# A nanobody against a Rhodanobacter DUF1653 protein

A tryptophan flanked by leucine and valine marks the strand where this nanobody (VHH) is modelled to meet its target, a DUF1653 domain-containing protein from Rhodanobacter. All structures and effects on binding described here are computed predictions, not measurements.

Target sequence: MQPTAGIYRHYKGQRYRVLGTAHHSETMEPLVVYQALYGDHGLWVRPAAMFSETIELDGEPIARFALEQAEPDPAEPGPTGLASNDPHA

Starting nanobody: QLQLVESGGGLVQAGGSLRLSCTASGRVLVNGWFRQGPGKEREFVALIIVSSGSTYYADSVKGRFTISRDNAKNTLYLQMNSLKSEDTAVYYCAAIKSSSKDEGAKAYWGKGTRVTVSS

Structure prediction before any mutation:
């Protein structure tokens, strides 16, 4: 399962941007590639299942990372989207 | 630990081109470029997934910048064409190790290479 690209809120309040997906080189498990939108704006990966999991807070199930705003893929493989004039392929 | 060494930055006129390089000391799963301009937060520029070759670009650089890798040399490149003054920044190489098994594995960063685009 691969999370939608966009801006997510972690249950502790910080925001992250999902940029794309990768696979673990040995297990082939899908990984989410995402960037923190605070602090050093670091780049992370996490298993897609763990990124999408539900946690319990005060007896209530909530998403660990809740989608706030879906985005078109903010990075696009070539050829780049409509109106693109990218010849780099 | 993973070490990253960038090179290729410099002063260039608007409309010009530069090519950045970044060599990693170990195997890499995700490799990318980020930048921090004057008075701005570090922003995503481009990344490549090493195993699949899939690439992703920020909207602000699509059509002008190309990310690539020489896997035999473990070296990441960023070809920057049609440079604008807004591209002035310190450019950072980022990499996530290919064998990471930790939840929430975080990228290693180079020290950065400065790009200045003059009009």

Numbering runs sequentially along each chain and follows no antibody scheme. Each round modifies the parent, the best design so far, and substitutions carry forward only where stated.

## The Glu76 loop and the Trp44 strand

Round 1 puts arginine in place of the binder's Thr55 and histidine in place of Ser98, which graze target Glu76 and Ser25, respectively. The pair is predicted to be tolerated, with no clear gain. The pose shifts, Arg55 forms a backbone hydrogen bond with Glu76, and His98 bonds to Ser25, but lost packing on target Met50 may offset these additions.

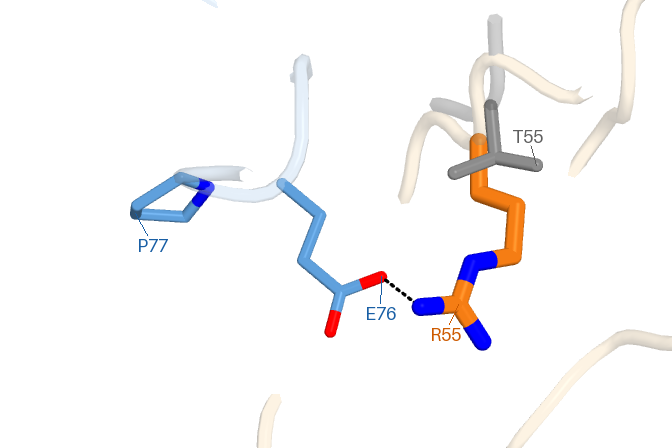
Arginine (orange) in place of Thr55 (gray), beside target Glu76 and Pro77 (blue). Each close-up shows one of several predicted models, with close polar atoms joined by dashes; the description keeps to bonds found in a majority of the models.

Round 2 tries tryptophan in place of Lys106, which forms a salt bridge with target Asp40 and lies against Trp44. The predicted effect is strongly negative. No reliable pose emerges, perhaps because the broad ring fits poorly where a slender chain lay.

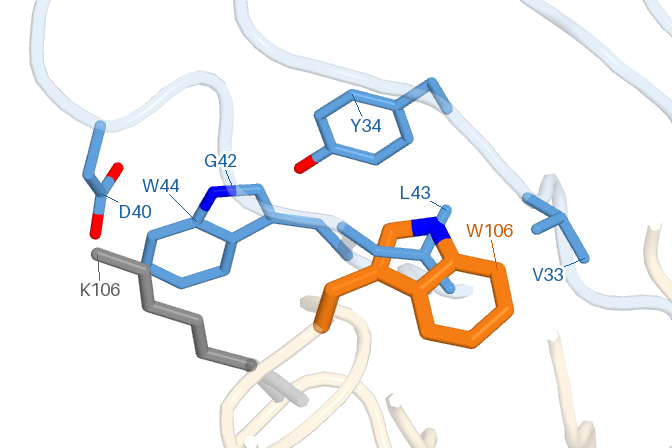
Tryptophan in place of Lys106, overlaid on the parent's pose near target Asp40 and Trp44.

Round 3 places valine at the same site, in place of Lys106 beside target Asp40 and Trp44. This is predicted to impair binding. The pose is uncertain, but a short, branched side chain plausibly lacks the necessary reach.

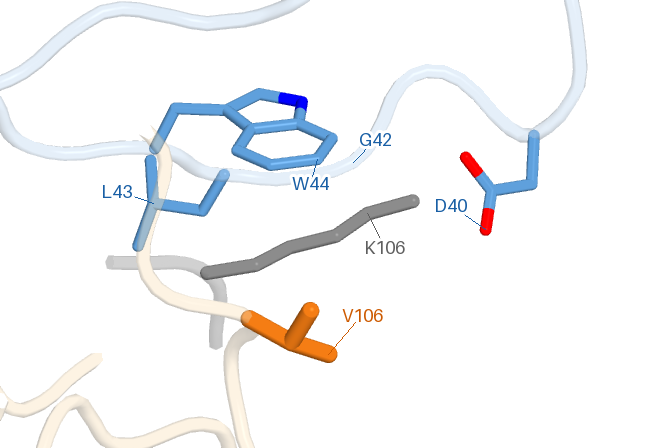
Valine in place of Lys106, with target Asp40 and Trp44.

Round 4 introduces glycine in place of Ile96, which rests on target Leu43, Trp44 and Val45. By the model, the variant is far less likely to bind. It has no dependable pose, and removing the side chain probably empties a hydrophobic part of the interface.

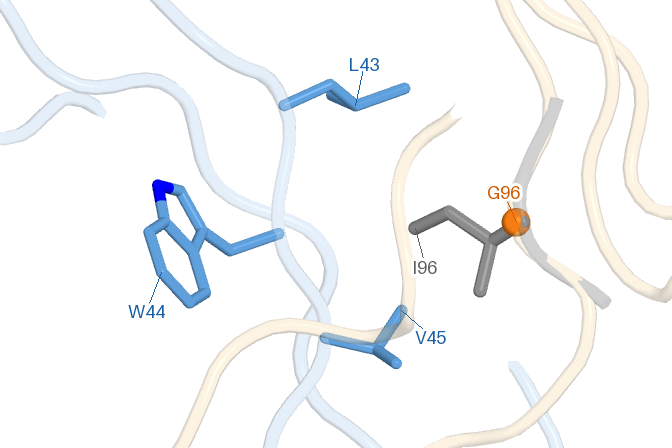
Glycine in place of Ile96, overlaid on the parent's pose against target Leu43, Trp44 and Val45.

Round 5 tests serine in place of Lys106, the partner of target Asp40 and Trp44. The predicted effect is negative. Serine still touches Trp44, but the salt bridge disappears and the pose shifts, suggesting that so small a residue holds this spot poorly.

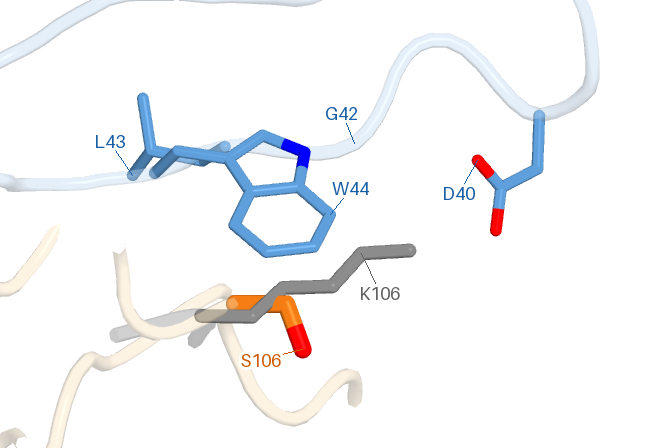
Serine in place of Lys106, near target Asp40 and Trp44.

Round 6 puts lysine in place of Thr55, which only brushes target Glu76. The substitution is predicted to be advantageous and enters the parent. Lys55 lies along Glu76 and pairs with its backbone, while binder Arg42 gains a hydrogen bond to target Gln35, and binder Tyr56 gains one to target Thr21. Better overall seating may be responsible, since the Glu76 backbone bond also appears in round 1 without a net benefit.

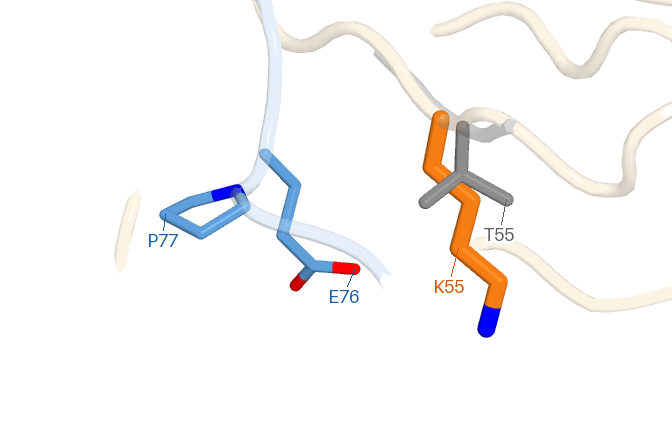
Lysine in place of Thr55, beside target Glu76 and Pro77.

## The stretch from Thr21 to Glu26

Round 7 tries aspartate in place of Leu29, which lightly touches target His23 and Leu31. This is predicted to be severely damaging. Asp29 hydrogen-bonds to target Ser25, but contacts with target Gln35, Thr21 and Asp73 are lost elsewhere. A charge in partly nonpolar surroundings may cost more than the new bond returns.

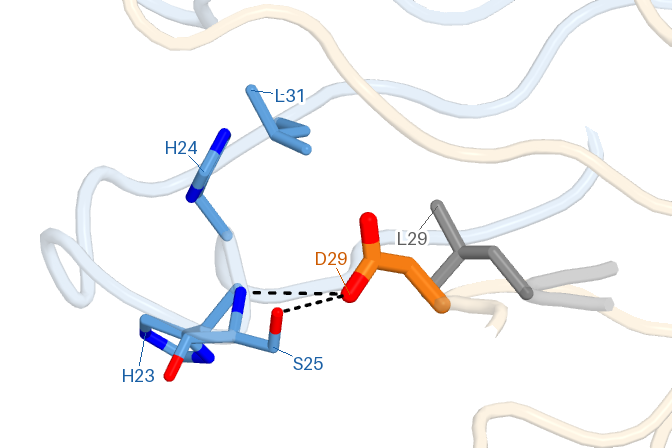
Aspartate in place of Leu29, among target His23, Ser25 and Leu31.

Round 8 combines valine in place of Ile49, which contacts target Thr21 and Ala22, with tyrosine in place of Ser100, which skims target His24 and Glu26. The pair is predicted to improve binding, and both carry forward. Val49 retains Ala22, while Tyr100 settles against target His24 and Val45. The added aromatic surface could explain the gain, but neither substitution is tested alone.

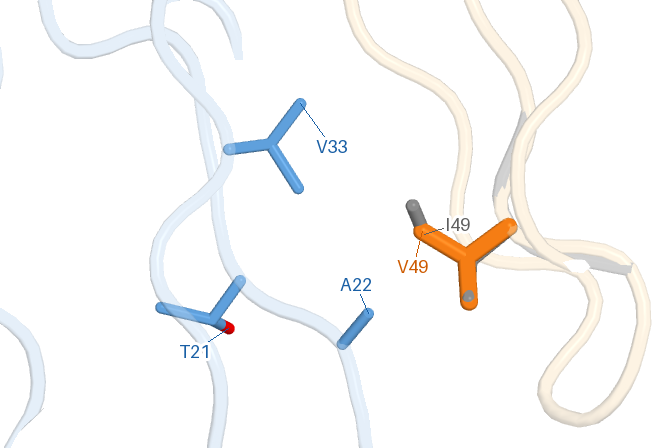
Valine in place of Ile49, with target Thr21, Ala22 and Val33.

Round 9 uses threonine in place of Ser99, at the fringe of target Ser25 and Glu26. The predicted effect is neutral. Contact remains just as faint, so the extra methyl group apparently finds little to do.

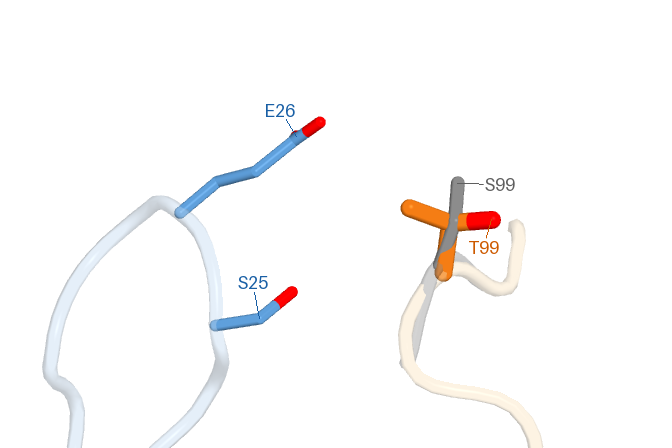
Threonine in place of Ser99, near target Ser25 and Glu26.

## The Gly20 and Pro74 patch and the Leu43 edge

Round 10 puts phenylalanine in place of Tyr56 and isoleucine in place of Lys106. The tyrosine covers target Leu19, Gly20, Pro74 and Ala75 and bonds to the Thr21 backbone, while the lysine engages target Asp40 and Trp44. The predicted effect is strongly negative. Both replacements keep some packing but lose the polar interaction, and either could be responsible.

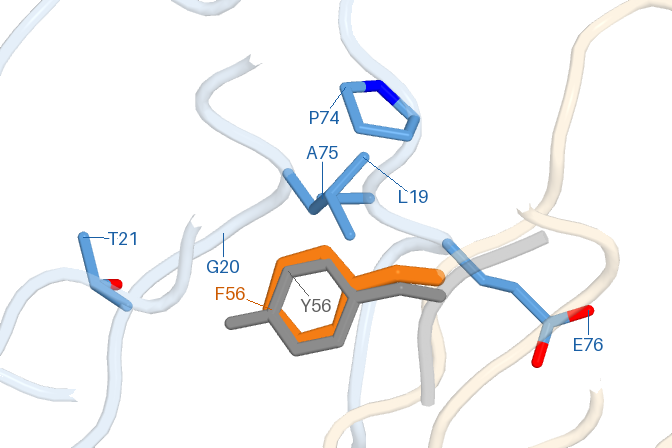
Phenylalanine in place of Tyr56, among target Gly20, Thr21, Pro74 and Ala75.

Round 11 tests valine in place of Ile96, which spans target Leu43, Trp44 and Val45. The model makes this variant less likely to bind. Valine reaches only Val45, which together with the glycine result suggests that this patch needs isoleucine's bulk.

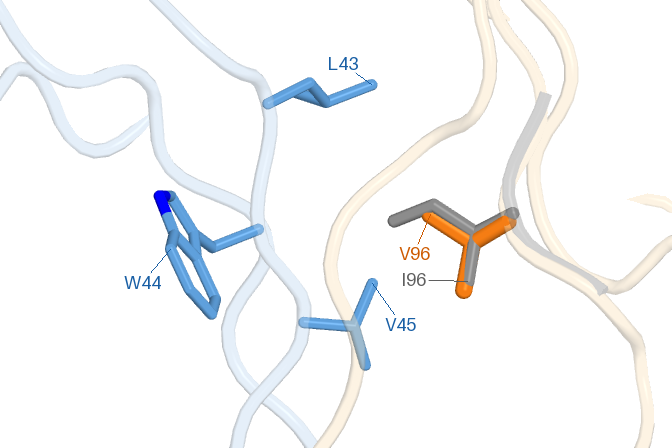
Valine in place of Ile96, facing target Leu43, Trp44 and Val45.

Round 12 reverses a charge, with glutamate in place of Lys106 next to target Asp40 and Trp44. This is predicted to be tolerated, though the parent keeps lysine. Glutamate still lies against Trp44, despite the like charge of Asp40 nearby. The salt bridge thus seems dispensable, and a long, flexible chain along the ring may matter more.

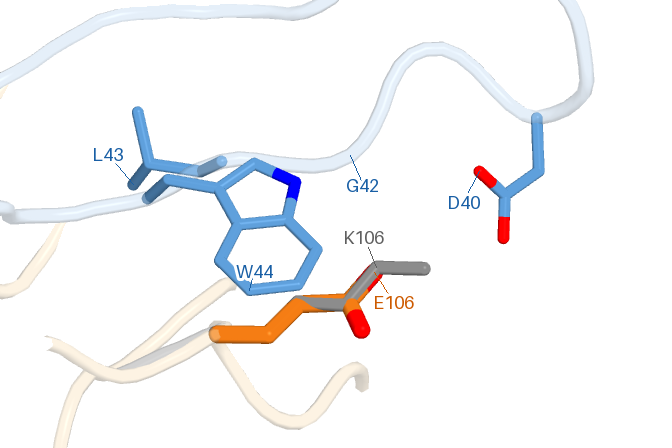
Glutamate in place of Lys106, beside target Asp40 and Trp44.

Round 13 pairs histidine in place of Tyr56, the ring on the target's Gly20 and Pro74 patch, with leucine in place of Ala107, which touches target Leu43 and bonds to its backbone. Together they are predicted to impair binding greatly. With no trustworthy pose, a poorer ring fit and crowding at Leu43 both remain conjectures.

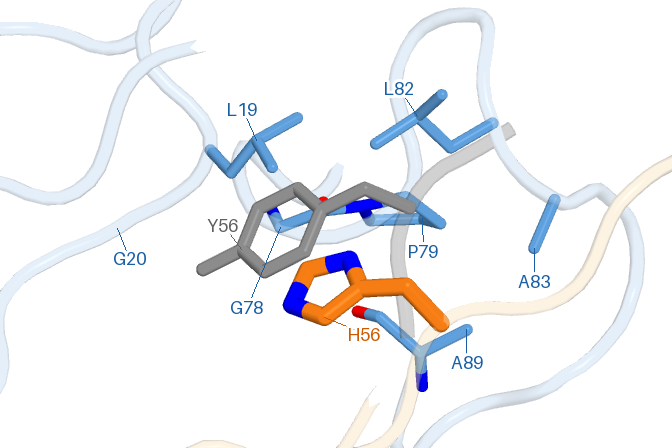
Histidine in place of Tyr56, with target Leu19, Gly20, Pro79 and Leu82.

Round 14 puts glutamine in place of Lys106 and serine in place of Ala107, neighbours that between them contact target Asp40, Trp44 and Leu43. The combination is predicted to be highly damaging. Ser107 still touches and bonds to Leu43, but Gln106 makes no lasting contact. Glutamine resembles the tolerated glutamate in shape, so either serine disturbs this segment or length alone is insufficient at 106.

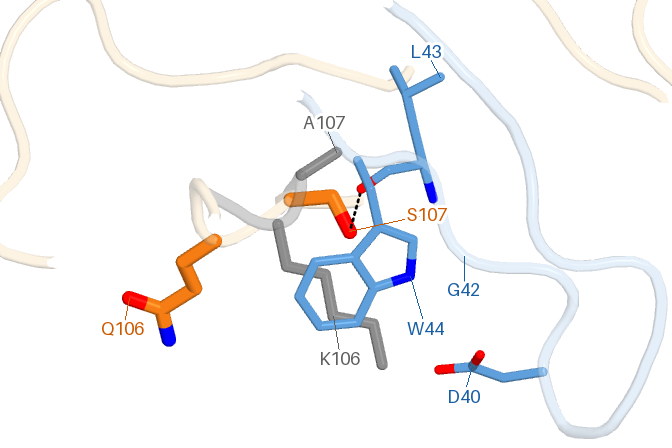
Glutamine in place of Lys106 and serine in place of Ala107, near target Asp40, Leu43 and Trp44.

Round 15 tries tyrosine in place of Val30, which meets target Val33, and alanine in place of Tyr56, over target Gly20 and Pro74. The variant is much less likely to bind, by the model. It cannot be placed reliably, and added bulk at 30 or the missing ring at 56 could each be the cause.

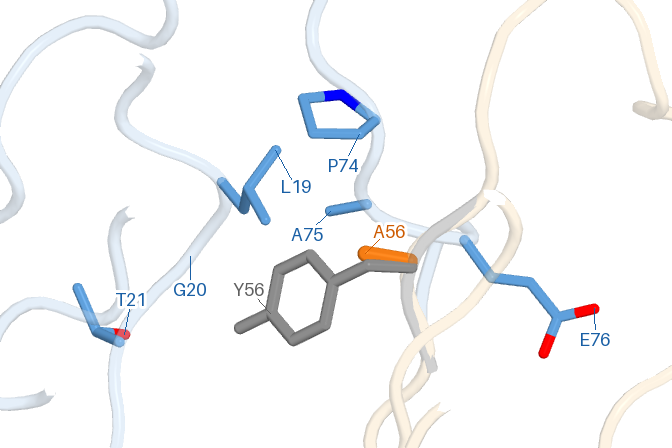
Alanine in place of Tyr56, overlaid on the parent's pose near target Gly20, Thr21 and Pro74.

Round 16 introduces isoleucine in place of Tyr56, on that same patch, and glycine in place of Tyr100, which leans on target His24 and Val45. The predicted effect is sharply negative. Ile56 retains only target Pro74, Gly100 has no stable partner, and contacts with target Gln35, Asp73 and Glu76 drop away. Losing both rings probably loosens the wider interface.

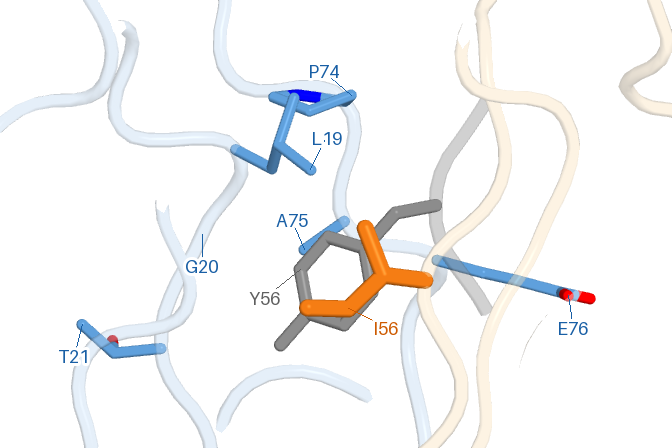
Isoleucine in place of Tyr56, with target Gly20, Pro74 and Glu76.

Round 17 puts aspartate in place of both Tyr56 and Tyr100, the rings against target Pro74 and His24, respectively. This is predicted to be very damaging. No convincing pose results, and small charged groups are plausibly poor substitutes for aromatic packing, although their separate effects are unknown.

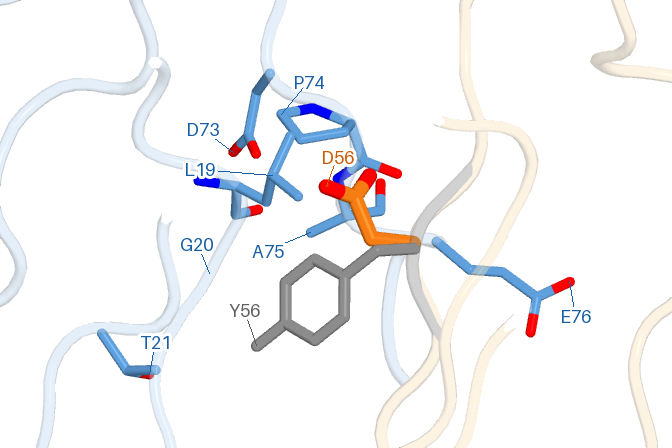
Aspartate in place of Tyr56, overlaid on the parent's pose near target Gly20, Asp73 and Pro74.

## Around Ser25 and Arg46

Round 18 tests tyrosine in place of Ser98, whose backbone hydrogen-bonds to target Ser25. Predicted binding is essentially unchanged. The bond persists and the ring adds contact with Ser25, a small polar residue that probably offers little reward for packing.

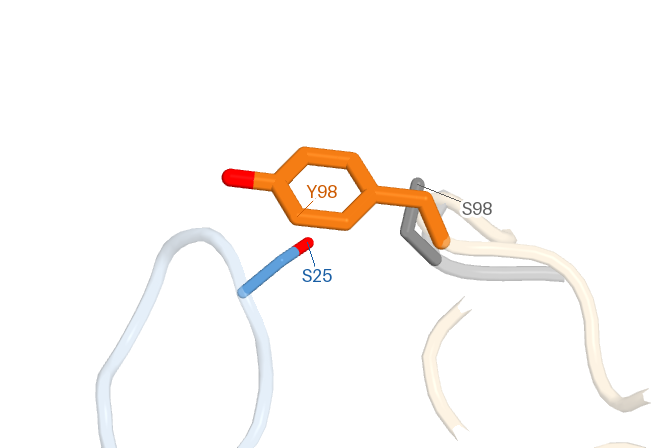
Tyrosine in place of Ser98, beside target Ser25.

Round 19 puts methionine in place of Gly104, which makes only glancing contact with target Val45, Arg46 and Pro47. The predicted effect is positive, and methionine is kept. It lies against target Trp44 and Arg46, although binder Glu103 loses touch with target Met50. Its flexible nonpolar chain likely covers surface that glycine leaves open.

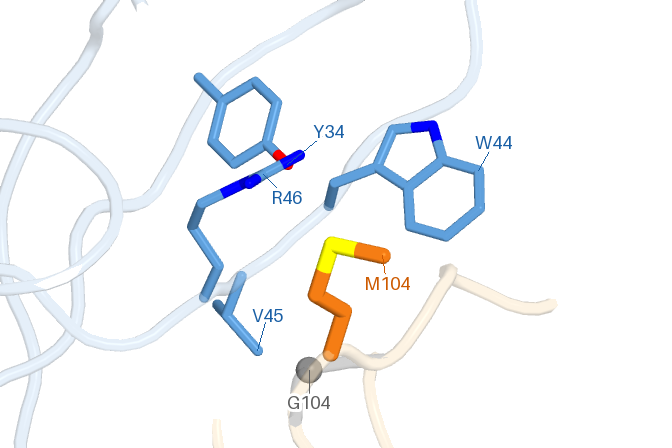
Methionine in place of Gly104, among target Tyr34, Trp44, Val45 and Arg46.

## The whole interface

The best design carries Val49, Lys55, Tyr100 and Met104, and by the model it is far more likely to bind than the starting nanobody.

Final nanobody: QLQLVESGGGLVQAGGSLRLSCTASGRVLVNGWFRQGPGKEREFVALIVVSSGSKYYADSVKGRFTISRDNAKNTLYLQMNSLKSEDTAVYYCAAIKSSYKDEMAKAYWGKGTRVTVSS

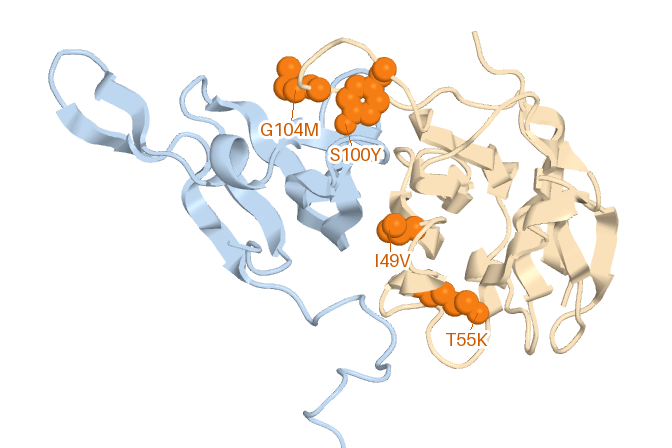
The final complex, with the target pale blue, the binder pale orange and the substituted side chains as orange spheres.

The predictions favor a binder that covers the target's Leu43 to Arg46 strand, using a full-sized hydrophobic residue at 96, methionine at 104 and backbone pairing from Ala105 and Ala107. Binder position 106 suits a long, flexible, charged side chain against target Trp44, either lysine or glutamate. Elsewhere they favor Lys55 along target Glu76, Tyr56 across target Gly20 and Pro74, and the combination of Val49 on target Ala22 with Tyr100 on target His24.

The substitutions to avoid are smaller residues at 96, aspartate at 29, and tryptophan, valine or serine at 106. Tyr56 and Ala107 are also best retained, since every variant replacing either is predicted to bind far more poorly, though always with a second substitution present.